A minibinder against an Lrp/AsnC family transcriptional regulator

The starting design was an 80-residue minibinder that lay with one strand alongside a strand of its target and one helix against a target helix. The target was an Lrp/AsnC family transcriptional regulator from Chloroflexota, possibly a single domain of it.

Target sequence: MINAYLLIDAEPARLQDLVEELADMKLDHTVVKSVHAVAGQFNLIAYVEAPSVPELGECVTQGIAEAVGIRRIETNIVIW

Starting binder sequence: MEIRIYFEDGRNFLEKIDDEGKSTRFNLDSFEPFSEEDKIRLLLVFKKIALGKRYKNPRLVIYDENGNKILSIPLEKLPN

Computed backbone of the complex, before any changes:
């Protein structure tokens, strides 16, 4: 299993809904463990767990990135 | 739409930018100790997703550390 932080730039008007949508999102191989709206140039941070790098890539690009209002996602894989 | 491999602030990125400007990127430096195979598999996931959406003229573009374009090919020509 691998873990990653998703640093997200989302439309501010969508933040409250996106926190709930991402936290409840059902993905094939990936678990969204937490989601918070934060201050800064990225305004959502999600913590996720996936079985592999390719499966993480699939869930981020096909699942999470498709939520309305998401403009940019940077994925930082946990190495320690 | 483009899939880009490039350097920014000394870090390697793999990025998918759709026709609407939405960006999904992975920091490849955070793949240590992950193998080069994992990076290739992630690129192939991006290829599969992008070709499945039938973007007009999708491309893979690779930049060197100085920001110079060293490869630009139609995405469908990327080997599996």
């Amino acid at each position: 299993m691998i873990n990653a932080y998703l640093l997200i730039d989302a439309e501010p008007a969508r933040l409250q809904d996106l926190v709930e949508e991402l936290a409840d999102m059902k993905l094939d191989h990936t678990v969204v463990k937490s989601v918070h709206a934060v201050a800064g140039q990225f305004n959502l941070i999600a913590y996720v767990e996936a079985p592999s790098v390719p499966e993480l890539g699939e869930c981020v690009t096909q699942g999470i990135a498709e939520a309305v209002g998401i403009r940019r996602i940077e994925t930082n894989i946990v190495i320690w | 739409m483009e899939i880009r491999i490039y350097f920014e602030d000394g870090r390697n990125f793999l990025e998918k930018i759709d026709d609407e400007g939405k960006s999904t990127r992975f920091n490849l430096d955070s793949f240590e100790p992950f193998s080069e195979e994992d990076k290739i598999r992630l690129l192939l996931v991006f290829k599969k997703i992008a070709l499945g959406k039938r973007y007009k003229n999708p491309r893979l573009v690779i930049y060197d550390e100085n920001g110079n374009k060293i490869l630009s090919i139609p995405l469908e020509k990327l080997p599996n």

Every structure and every effect on binding described here came from computation, not from experiment.

In the binder's third strand, S23 and R25 formed backbone hydrogen bonds with target R71, I73 and T75, while K22, T24 and F26 reached toward the target's helical surface. The binder's first helix placed D38, R41, L42, V45, F46, K48 and I49 along the target stretch from V53 to Q62. Binder loops brought F31 and F34 to target V53 and I77, and K53 to target E66. Each mutant was built on, and compared with, the running best, initially this design. Substitutions always refer to the binder.

The mutant N27H changed a strand residue that only grazed target T75 and N76. It was predicted to be neutral and was not kept. The histidine lay against target E74 and hydrogen-bonded to N76, but binder R25 lost its packing on E74, so gain and loss may have cancelled.

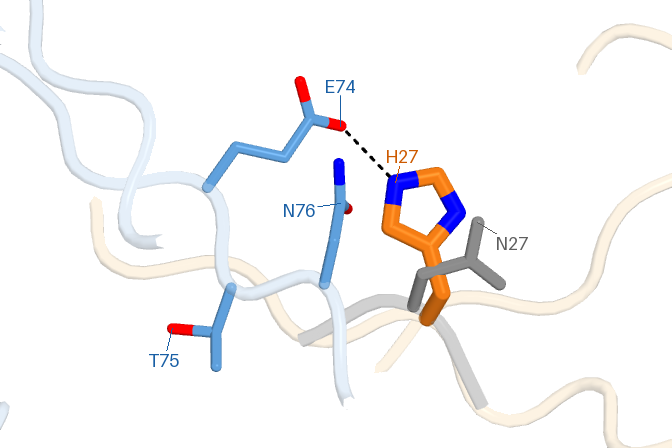
N27H beside target E74, T75 and N76, with the old side chain gray, the new one orange and target residues blue. Here and below, any dashes link polar atoms that lie close in one sampled model; the discussion ignores those that don't recur across predictions.

F26M replaced a ring that rested on target L56, G57, V60 and T75. Computed binding went down. Methionine still reached L56 and T75 but not G57 or V60, and the salt bridge from binder K48 to target E58 disappeared. Glycine leaves room on a helix surface, which a broad ring probably covered better than a slender chain.

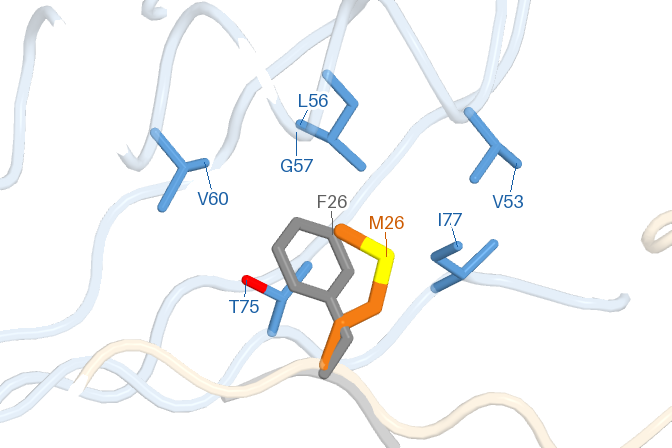
F26M among target V53, L56, G57, V60, T75 and I77.

F26T put a small polar side chain in place of that same ring. The mutant ranked far worse, and no reliable bound arrangement emerged. Threonine suits strands well, but it was presumably too short to cover this largely nonpolar patch.

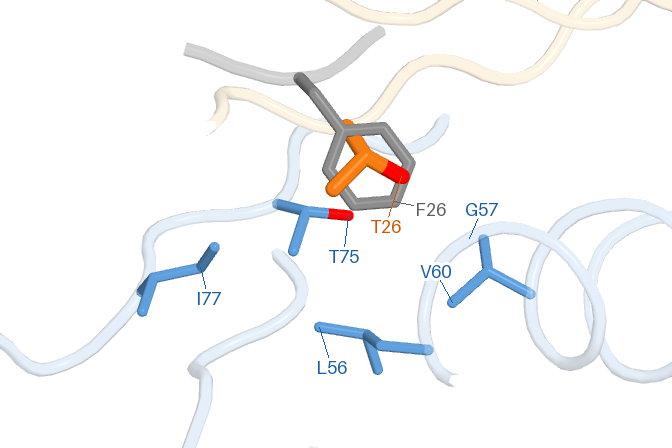
F26T with target L56, G57, V60, T75 and I77.

In L28V/F34L/V45L/I49A, L28 had made no consistent target contact, F34 had touched target I2, V53 and I77, V45 had touched P54 and E58, and I49 had touched Q62. The combination was predicted to diminish binding. Its placement on the target was uncertain, and no single substitution could be blamed.

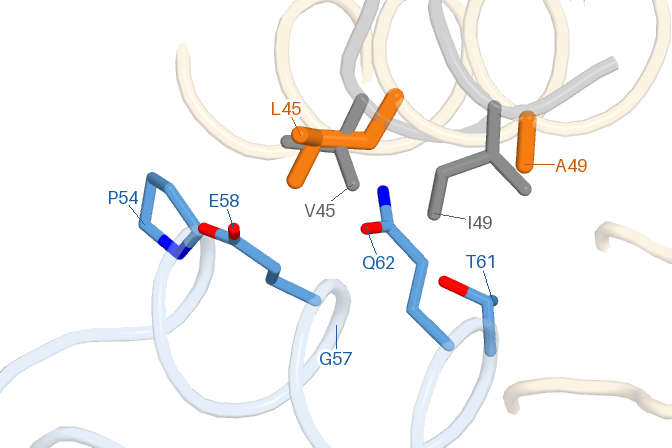
V45L and I49A opposite target P54, G57, E58, T61 and Q62.

R41L/L42F altered neighboring helix residues that had leaned on target P54 and V53, respectively. Computed binding fell sharply, leaving no trustworthy model of the complex. A ring at 42 may have crowded the helices, or the arginine may have been missed. Either way, adding hydrophobic surface was not enough.

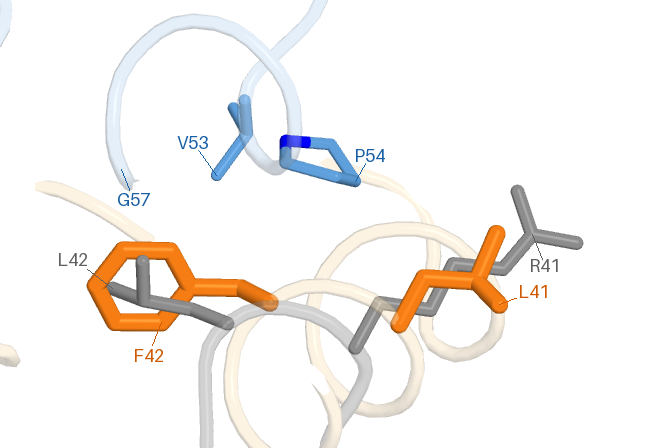
R41L and L42F near target V53, P54 and G57.

K22D/R25L removed positive charge from the pairing strand. K22 had hydrogen-bonded to the backbone of target A65 and lain against R71, while R25 had formed a salt bridge with E74, though close to the like-charged R72. The pair was predicted to be strongly deleterious, and the binder found no dependable position. Neither new side chain could donate a hydrogen bond or offer a positive charge, a plausible but unseparated pair of losses.

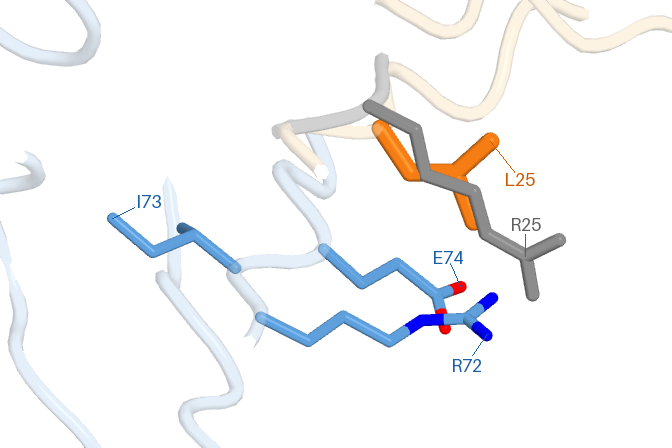
R25L beside target R72, I73 and E74.

F26A cut the ring over target L56, G57, V60 and T75 back to a methyl group. This mutant was far inferior by the score and could not be placed with confidence. Together with methionine and threonine, it suggested that the site needed a large, flat, nonpolar side chain.

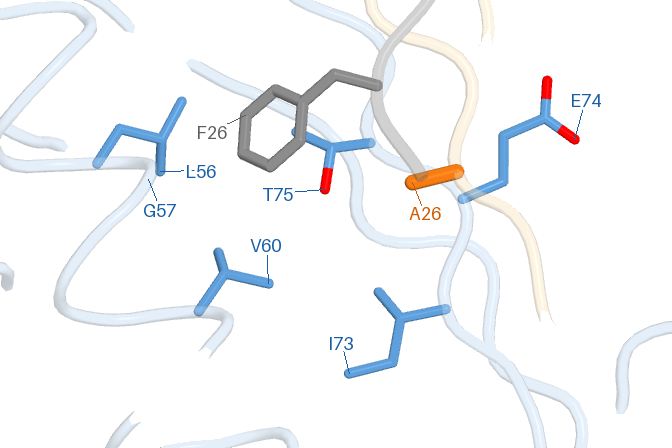
F26A laid onto the earlier design's pose, with target L56, G57, V60, I73, E74 and T75.

F31Y/L42R changed a loop ring that touched target V53 and I77 and a helix leucine that also touched V53. It ranked much worse, with no convincing bound structure. Burying arginine's charge against valine would be costly, although the tyrosine's share of the damage was unknown.

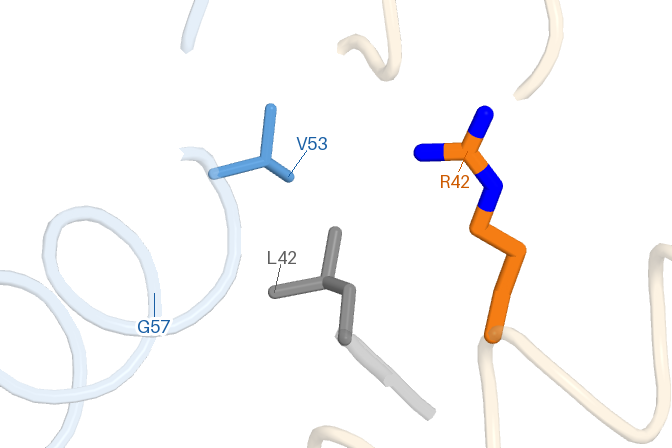
L42R laid onto the earlier design's pose, near target V53 and G57.

F34Y added a hydroxyl to the loop ring that contacted target I2, V53 and I77. Computed binding was about unchanged, and the running best stood. Tyrosine kept I2 and I77 but left V53, and at target T61 binder K16 and I49 took over from T24 and F46. This loop position apparently tolerated some polarity.

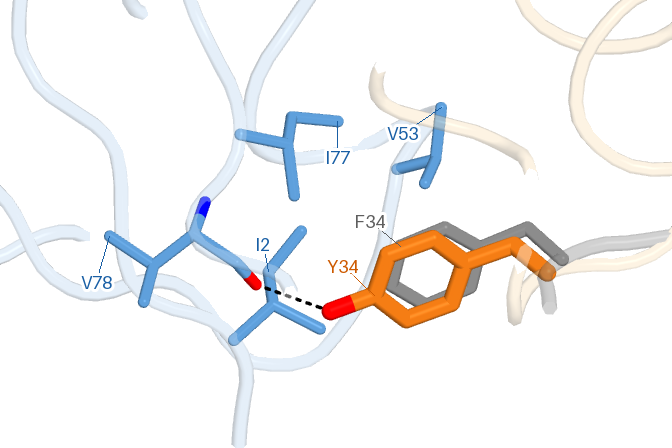
F34Y with target I2, V53, I77 and V78.

In T24E/E32Q/K39I/L42I, T24 had rested on target T61, E32 had brushed I79, K39 had lacked a regular partner, and L42 had rested on V53. The mutant was inferior by the score. The glutamate touched V60 and hydrogen-bonded to T61, and the isoleucine at 42 kept V53, but binder F26 lost V60. A charge beside that ring may have disturbed its packing, though the other substitutions could also have contributed.

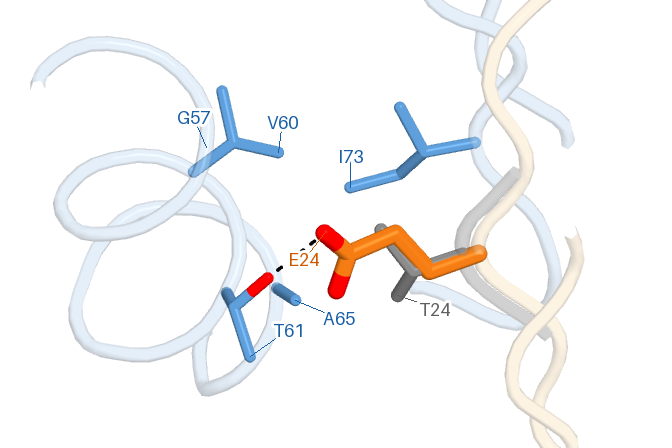
T24E among target G57, V60, T61, A65 and I73.

L42A/I49A trimmed helix side chains that had contacted target V53 and Q62, respectively. It was predicted to diminish binding greatly, and no well-defined complex resulted. The loss of nonpolar bulk between the helices was a likely cause, but this mutant could not show which position mattered.

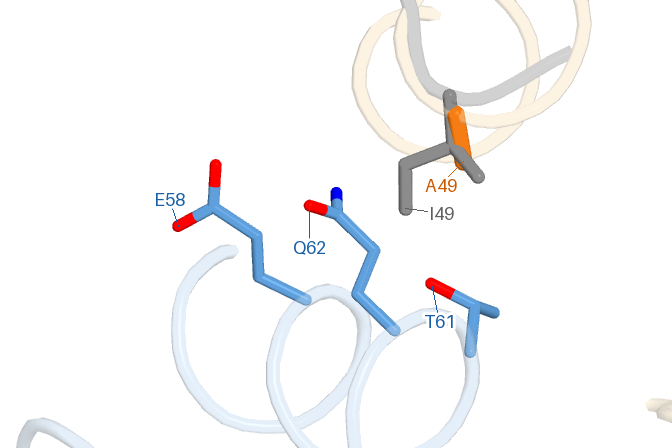
I49A opposite target E58, T61 and Q62.

R25A/F26L/R41F/I49K replaced the salt-bridge partner of target E74, the ring over L56, G57, V60 and T75, and the helix residues touching P54 and Q62. Computed binding went down steeply, and the binder's position was unresolved. Losing the ring fitted the earlier results at 26, although its effect was not isolated here.

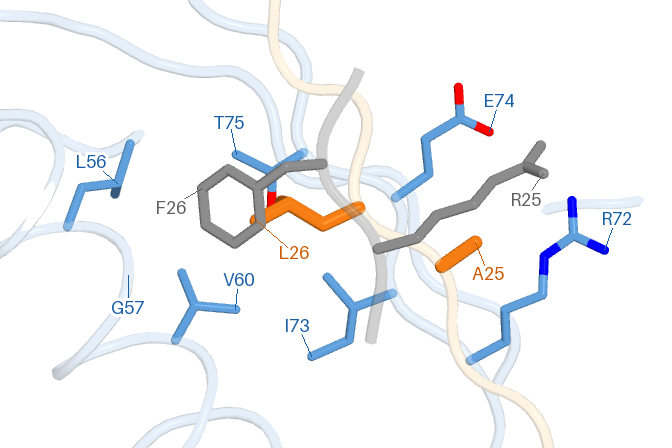
R25A and F26L laid onto the earlier design's pose, with target L56, G57, V60, R72, I73, E74 and T75.

T24I exchanged the strand threonine on target T61 for a larger, nonpolar residue. It was predicted to be beneficial and became the running best. Isoleucine kept T61 and reached A65, and binder I49 now touched T61 as well. It probably succeeded by retaining threonine's strand-friendly branching while offering only hydrocarbon to the target helix.

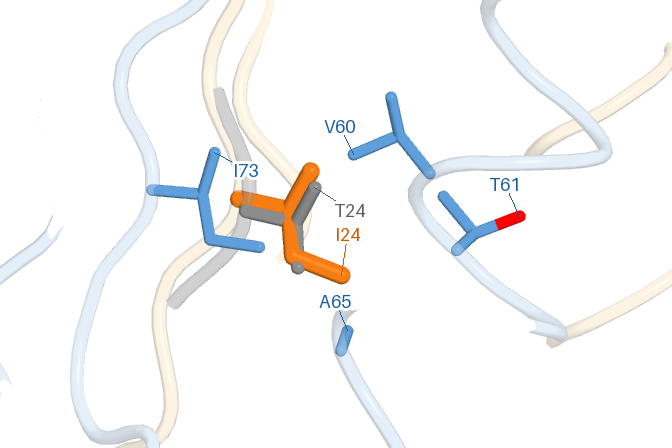
T24I with target V60, T61, A65 and I73.

I24V shortened the side chain now lying on target T61 and A65. The mutant ranked about level, so isoleucine stayed. Valine held T61 and traded A65 for I73. Because valine is about the size of threonine, nonpolar character seemed to matter more here than length.

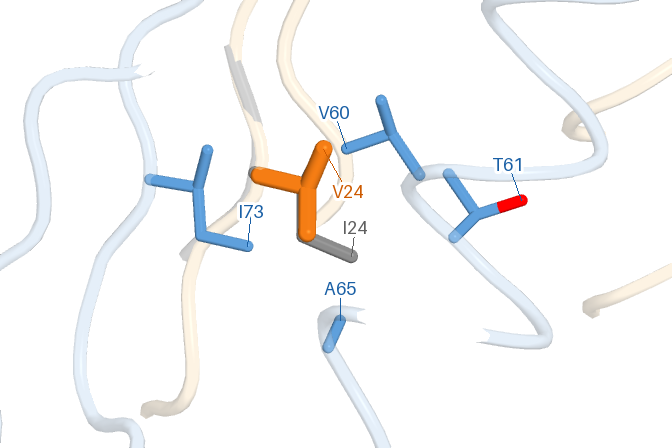
I24V with target V60, T61, A65 and I73.

K22L replaced the lysine that hydrogen-bonded to the backbone of target A65 and lay along R71. This single substitution was predicted to be severely deleterious, and no credible bound model remained. Like the aspartate tried earlier, leucine lacked the long reach and charged amino group, which suggested that the lysine's polar contact helped anchor this end of the strand.

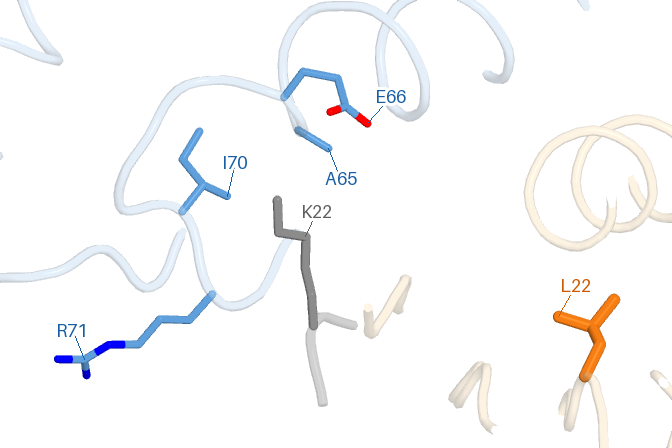
K22L laid onto the earlier design's pose, beside target A65, E66, I70 and R71.

In F13W/I24T/L44K/I49A, F13 had grazed target E74, I24 had lain on T61 and A65, L44 had made no lasting contact, and I49 had touched T61 and Q62. The mutant ranked worse. Tryptophan settled against E74, but the residues at 24 and 49 only skimmed the target. Binder L42 lost target V53, and binder N27 lost a backbone hydrogen bond to T75. Undoing the earlier gain at 24 probably contributed.

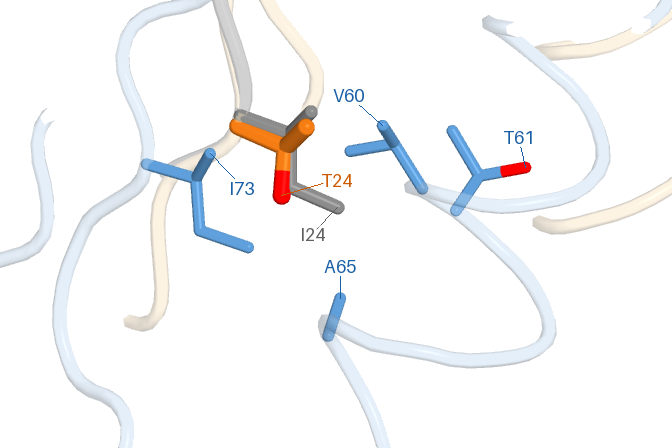
I24T with target V60, T61, A65 and I73.

N12S/I49A changed a strand residue with no regular target contact and the helix residue on target T61 and Q62. The pair was predicted to boost binding and became the running best. Alanine hardly reached the target, and the salt bridge from binder K48 to E58 was lost, but binder V45 gained G57 and binder K22 packed on A65 and I70. A smaller residue at 49 may have let the binder settle differently, though N12S could have contributed. The earlier setbacks containing I49A had all carried other changes at the interface.

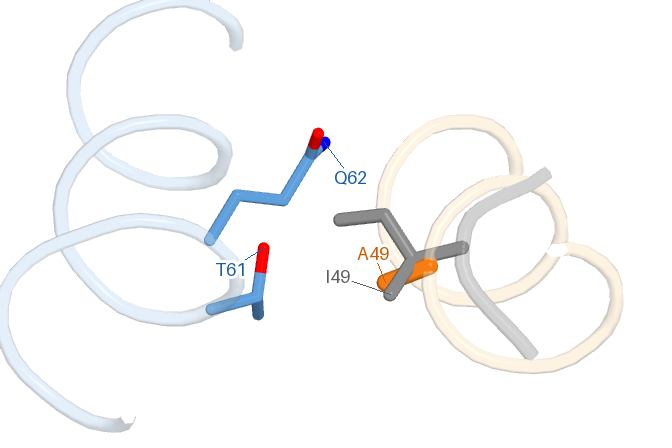
I49A opposite target T61 and Q62.

K16L/F31K/P33M/F34I changed one strand position and much of a loop. In the running best, K16 and P33 had no stable target contact, F31 touched target I79, and F34 touched I77. Computed binding went up, and all four substitutions were kept. Methionine at 33 took over I79, isoleucine at 34 retained I77, and neither L16 nor K31 consistently met the target. The loop thus covered the same nonpolar residues without rings, but the contacts did not explain the gain or single out its source.

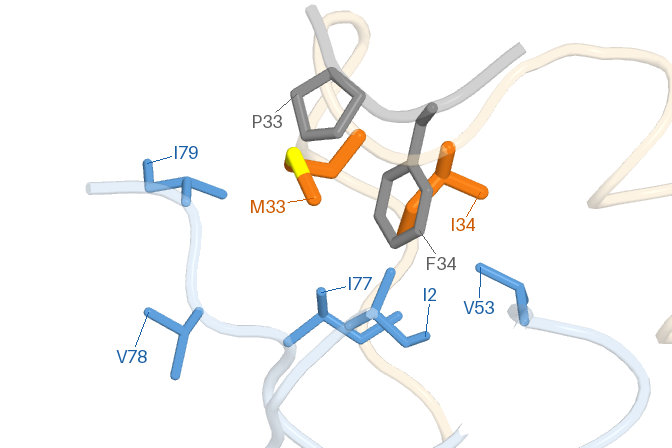
P33M and F34I with target I2, V53, I77, V78 and I79.

That mutant was the best design overall. It carried N12S/K16L/T24I/F31K/P33M/F34I/I49A, ranked far better than the start, and had a confidently predicted interface.

Final binder sequence: MEIRIYFEDGRSFLELIDDEGKSIRFNLDSKEMISEEDKIRLLLVFKKAALGKRYKNPRLVIYDENGNKILSIPLEKLPN

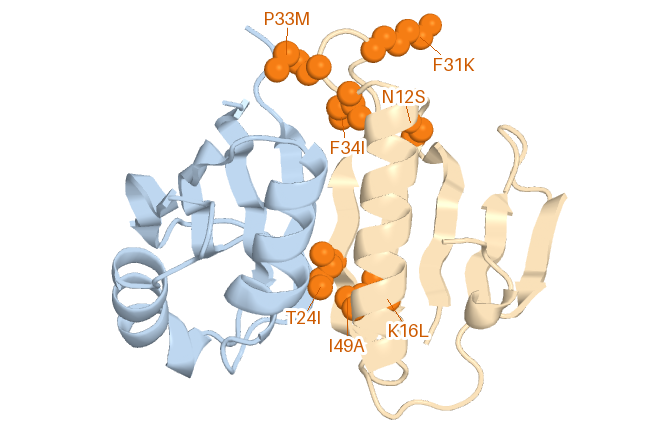
The whole final complex, with the target pale blue, the binder pale orange and side chains that differ from the start shown as orange spheres.

For this target, the predictions favored a binder strand paired through the backbones of residues 23, 25 and 27 with target R71, I73 and T75. The clearest side-chain preferences lay on that strand: phenylalanine at 26 over target L56, G57, V60 and T75, lysine at 22 reaching the backbone of A65, and isoleucine or valine at 24 against T61. Binder R25 and K53 kept salt bridges to target E74 and E66, although neither was tested alone.

On the binder helix, the favored design retained R41 on target P54, L42 on V53, V45 on P54, G57 and E58, and F46 on T61. Position 49 could be small, and the salt bridge from K48 appeared dispensable. In the loop, nonpolar side chains at 33 and 34 covered target I79 and I77 and did not need to be aromatic. The predictions argued against giving up the ring at 26 or the lysine at 22. More tentatively, since the evidence came from combined substitutions, they disfavored a charge at 24, the loss of arginine at 25 or 41, and any replacement of the leucine at 42, especially a tiny, aromatic or charged one.